Substitutions in a minibinder against D,D-heptose 1,7-bisphosphate phosphatase

The target was D,D-heptose 1,7-bisphosphate phosphatase: MNKAVFLDRDGVINQLIVNPLTQEVESPNNPSELVILPGVIEALKKILKADYLLFIISNQPSYAKGKTSLENLFAVHDKLHSVFVENGILFSEYYYCYHHPEGIIPEYSIKCDCRKPGQKNVIDAIKKYNLDVNKSWFVGDQDMDIEFGKIAGTKTILIENELSISKRGKTNPDYFAKNLPQAVDIILKNES

The starting binder was: MSREELEALYQALERRLEELYAQYREADARGGEEGEREALEIARQIEDTIAQMLEVWRRKKHA

All structures and binding outcomes here were computed, not measured.

The first mutant carried R44K, I46L and R58Q in the binder's second helix. R44 had paired with target D113, I46 had touched H99 and I110, and R58 had engaged D78 and H81. The complex was predicted to be looser than with the parent sequence. The salt bridges from 44 and 58 disappeared and L46 left H99, which probably outweighed Q58's hydrogen bond to D78.

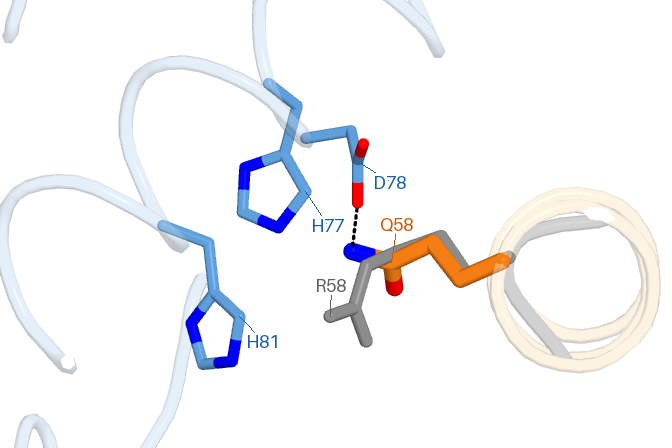
R58Q near target H77, D78 and H81, with the old side chain gray, the new one orange and target residues blue. Throughout, dashed lines are the polar contacts of just the one model drawn; the text counts only contacts that most of the models share.

Y21I and Y24R replaced first-helix tyrosines that had contacted target H99 and Y108, and I110 and the K111 backbone, respectively. In silico, affinity fell sharply. I21 reached only E107 and R24 only I110, suggesting that the lost rings and hydrogen bonds had steadied this loop.

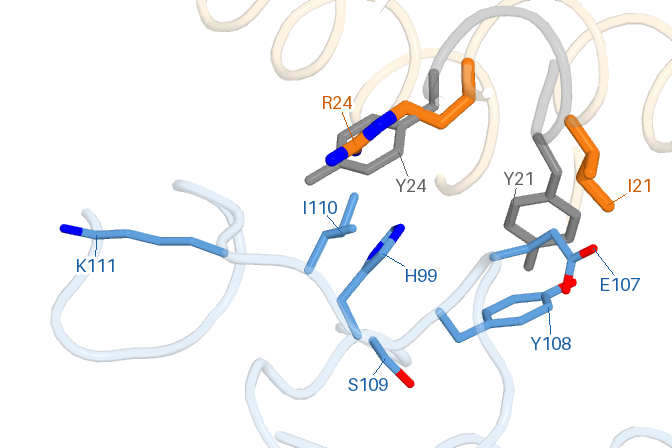
Y21I and Y24R near target H99, E107, Y108, I110 and K111.

A43W, R44N, I50S and W57H changed residues facing target C112, D113, L70/F74/Y98 and F74/A75/D78, respectively. Together they strongly disfavored predicted binding. No reliable complex emerged; crowding at 43 and lost hydrophobic surface at 50 and 57 were plausible causes.

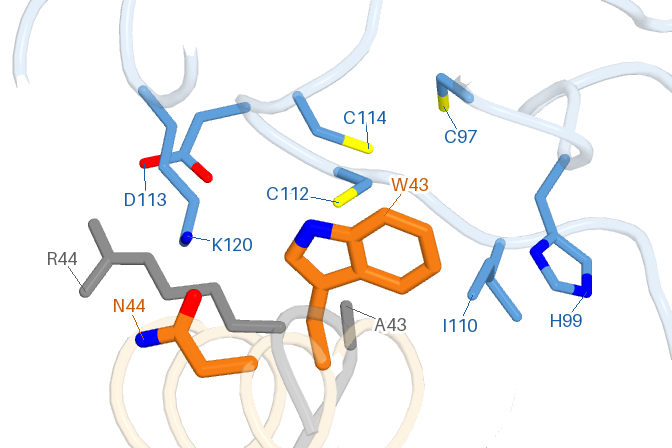
A43W and R44N overlaid on the parent pose near target C112, D113 and K120.

Y21W and Y24K, facing the target's H99–K111 loop, were combined with E47K and R58A. E47 had hydrogen-bonded to target H99 and the Y98 backbone, and R58 had paired with D78. Put simply, this mutant was expected to stick far less tightly. Its placement was uncertain, and no single substitution could be blamed.

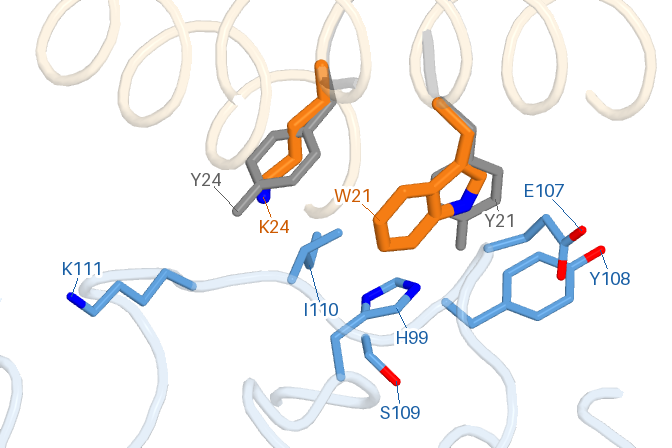
Y21W and Y24K overlaid on the parent pose near target H99, Y108, I110 and K111.

Y10F, R25Y and L40V came next. Y10 had touched target F74 and hydrogen-bonded to E71, R25 had grazed E107, and L40 had rested on D113. The modelled complex was much looser. It had no dependable geometry, and the original contacts did not readily explain so large a loss.

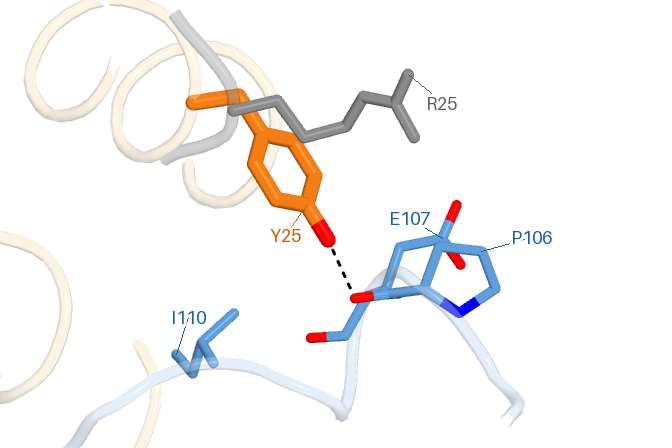
R25Y near target P106, E107 and I110.

E47K and M53L altered residues lying against target C97/H99/C114 and F74, respectively. Computed affinity dropped steeply. The binder could not be placed reliably, perhaps because lysine could not accept glutamate's hydrogen bonds and brought positive charge near target K120.

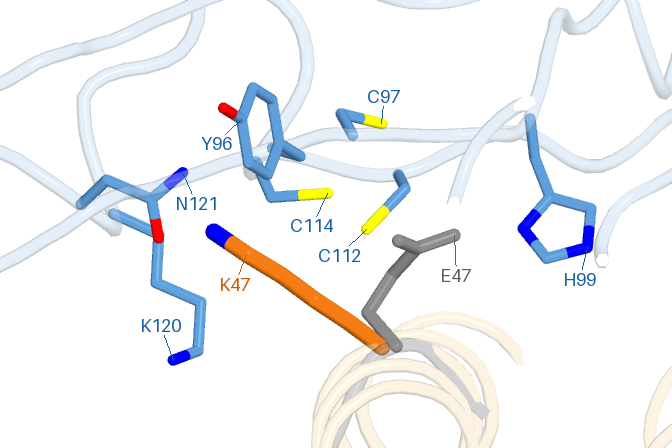
E47K overlaid on the parent pose near target C97, H99, C114 and K120.

Y24M, E47Q and W57M changed the binder's contacts with target I110, H99 and F74. The combination weighed heavily against predicted binding. No convincing arrangement was found, possibly because flexible methionines were poor replacements for broad aromatic rings.

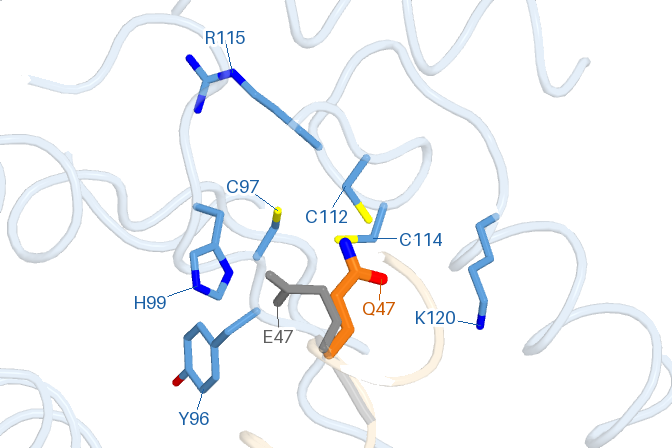
E47Q overlaid on the parent pose near target C97, H99 and C114.

E47T and I50Y replaced neighbors that had both contacted target Y98, with I50 also touching L70 and F74. The mutant was predicted to hold much more weakly. Its position was unresolved; threonine may have been too short and tyrosine too bulky.

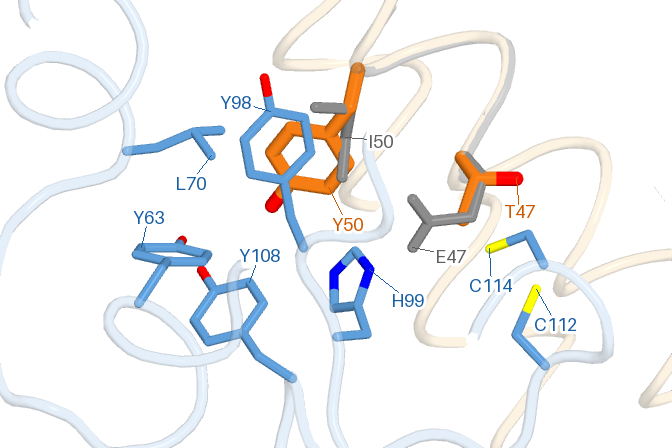
E47T and I50Y overlaid on the parent pose near target L70, Y98, H99 and C114.

Y21W, L40K, I46T and L54R changed residues that had touched target H99/Y108, D113, H99/I110 and F74/H77, respectively. The complex was predicted to be tighter, and this mutant became the parent sequence. W21 lay against P106, E107 and I110, K40 stayed on D113, and T46 hydrogen-bonded to H99. R54 additionally reached Y96 and the Y94 backbone. These gains apparently outweighed losses elsewhere, including binder R58's salt bridge, though none was isolated.

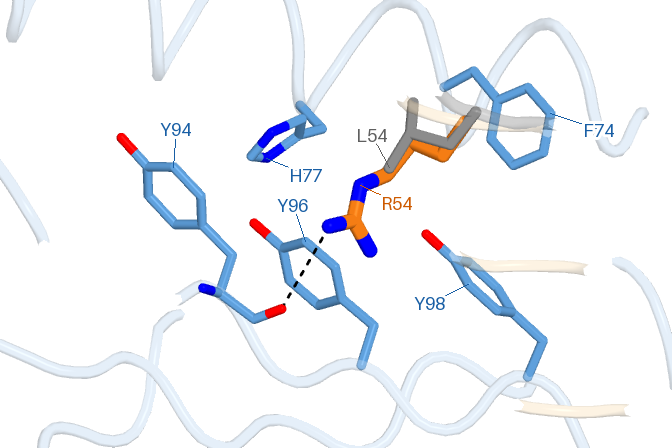
L54R near target F74, H77, Y94 and Y96.

In the new parent sequence, Y10M, Y24H and I50L replaced residues touching target F74, I110 and F74/Y98/Y108, respectively. In silico, affinity was greatly reduced. H24 kept I110, but both M10 and L50 lost F74, suggesting that covering this exposed ring mattered.

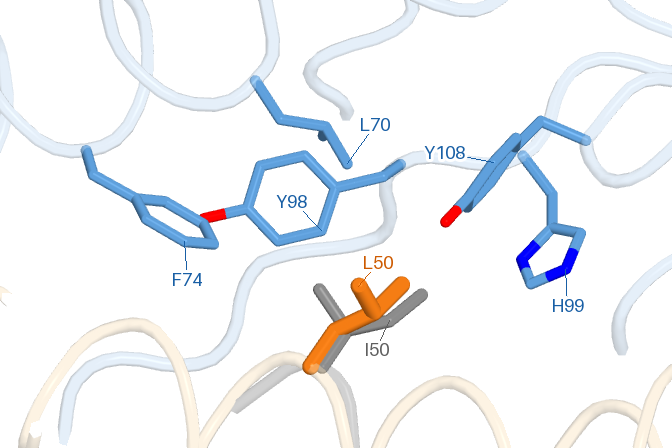
I50L near target F74, Y98 and Y108.

W21F, Y24H, R54Y and K61P were combined. W21 and Y24 had covered target I110, R54 had reached Y94 and Y96, and K61 had paired with D78. They strongly disfavored modelled binding. Y54 hydrogen-bonded to D78, but F21, H24 and P61 made no lasting contact, probably loosening both ends of the interface.

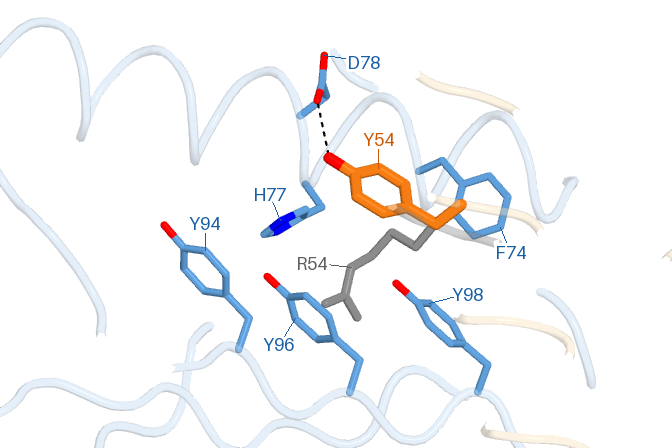
R54Y near target F74, H77, D78, Y94 and Y96.

I50F and K61R changed residues engaging target F74/Y98/Y108 and D78, respectively. This binder was expected to stick far less tightly. R61 preserved the salt bridge, whereas F50 exchanged F74 for H99, making a poorly fitting ring at 50 the likelier cause.

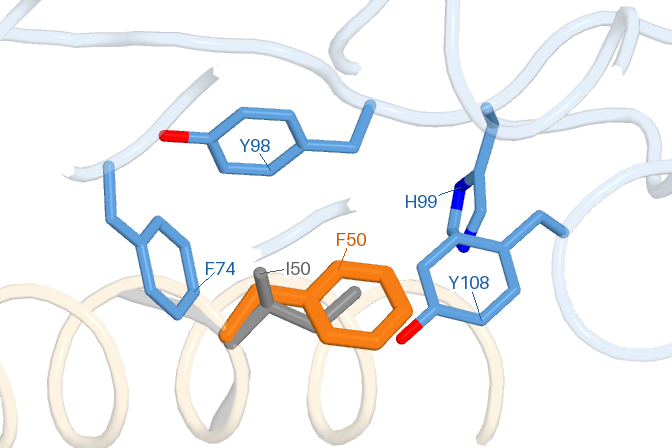
I50F near target F74, Y98, H99 and Y108.

E47K and R54M replaced side chains hydrogen-bonded to target Y98/H99 and Y94, respectively. The predicted complex was far looser. No trustworthy structure resulted, as with the earlier K47 mutants, suggesting that lysine suited this site poorly.

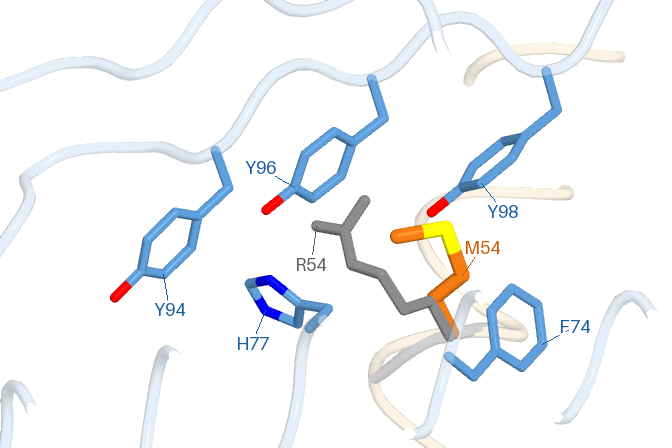
R54M overlaid on the parent pose near target F74, H77, Y94 and Y96.

Y24Q, E47Q and R54Q placed glutamines at positions that had touched target I110, C97/H99/C114 and F74/H77/Y96. Computed affinity fell substantially. The binding mode was undefined; the amides perhaps reproduced neither the aromatic packing nor the earlier hydrogen bonds.

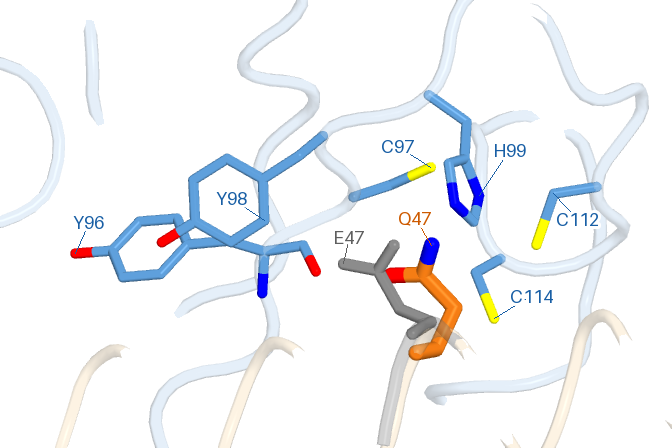
E47Q overlaid on the parent pose near target C97, Y98, H99 and C114.

Y10L, L17H, E47D and R54K altered residues on target F74, at the edge of Y108, against Y98/H99 and beside Y94/Y96, respectively. The set markedly disfavored predicted binding. H17 touched E107 and Y108, but L10 disengaged, K54 lost Y94 and Y96, and D47 kept only C114. Retaining the charge at 47 apparently could not offset a shorter reach.

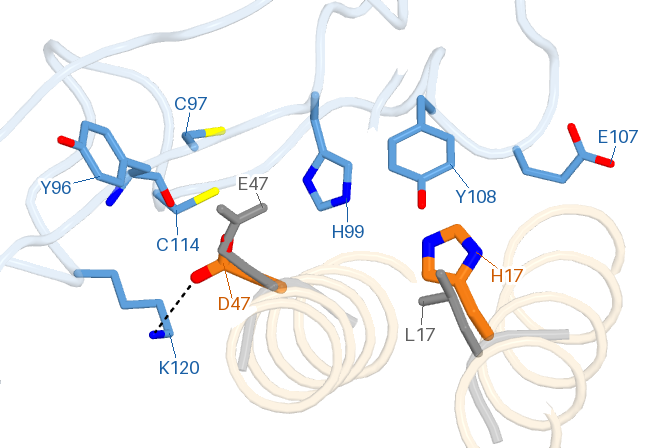
E47D and L17H near target H99, E107, Y108 and C114.

K40L, E47Y and R54L replaced residues contacting target D113, C97/Y98/H99/C114 and F74/H77/Y94/Y96, respectively. This mutant was predicted to stick more tightly and became the parent sequence. The restored leucines kept D113 and F74/H77, while Y47 lay across Y96, C97, C114 and N121 and hydrogen-bonded to N121. A long ring with a polar tip seemed to fill this site well, so an acid was not required, although the leucines may have contributed.

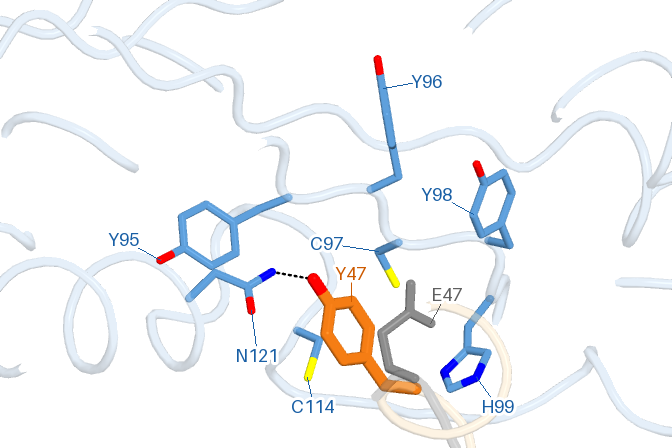
E47Y near target Y96, C97, C114 and N121.

R44Y, I50F and W57H changed residues that had paired with target D113, covered F74/Y98/Y108 and touched F74/A75/D78, respectively. The modelled complex was much looser. No credible docking remained, consistent with a lost salt bridge and disturbed packing around F74.

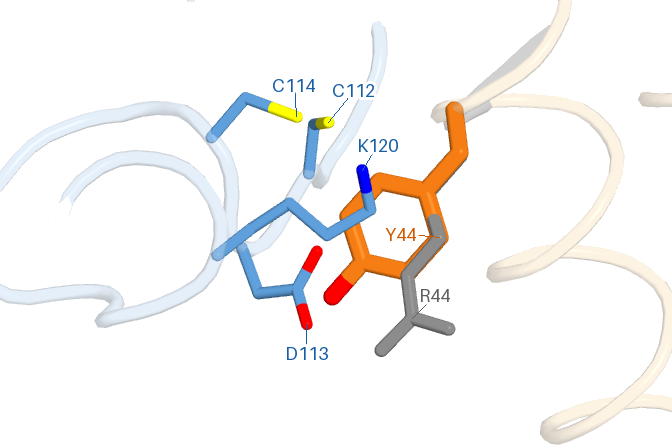
R44Y overlaid on the parent pose near target D113 and K120.

W21Y and A43S replaced residues resting on target P106/E107/I110 and C112, respectively. In silico, affinity rose, and both were kept. S43 still touched C112, while Y21 retained tryptophan's packing and added a hydrogen bond to the P106 backbone, a plausible but unisolated source of the gain.

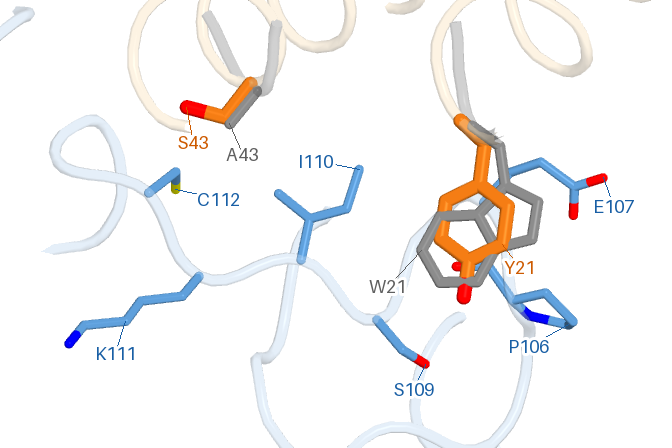
W21Y and A43S near target P106, E107, I110 and C112.

This last mutant was the best design, with a confidently modelled interface and far stronger predicted binding than the starting binder. It differed from the start only by A43S, I46T and E47Y: MSREELEALYQALERRLEELYAQYREADARGGEEGEREALEISRQTYDTIAQMLEVWRRKKHA

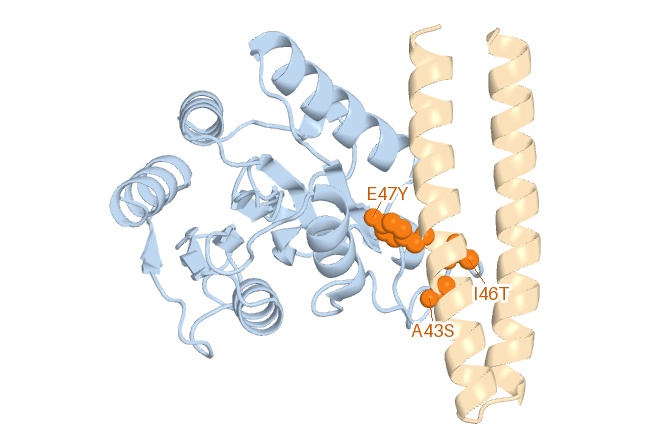
The final complex, with the target pale blue, the binder pale orange and side chains that differ from the start as orange spheres.

Overall, the predictions favored hydrophobic cover for target F74 from binder Y10, I50, M53 and W57, with leucine or arginine at 54. Along the target's P106–K111 loop, they favored tyrosine or tryptophan at binder position 21 and tyrosine at 24. In the center, they favored a small residue at 43 against target C112, threonine at 46 bonding to H99, and tyrosine at 47 reaching Y96 and N121. Positive charges flanked this core, with binder R44 meeting target D113, and R58 and K61 meeting D78.

The predictions argued against lysine, glutamine or short side chains at binder position 47, and against replacing Y10, Y24, R44, I50 or W57, even with similar residues. Because every mutant combined substitutions, these preferences were inferred from recurring patterns rather than established individually.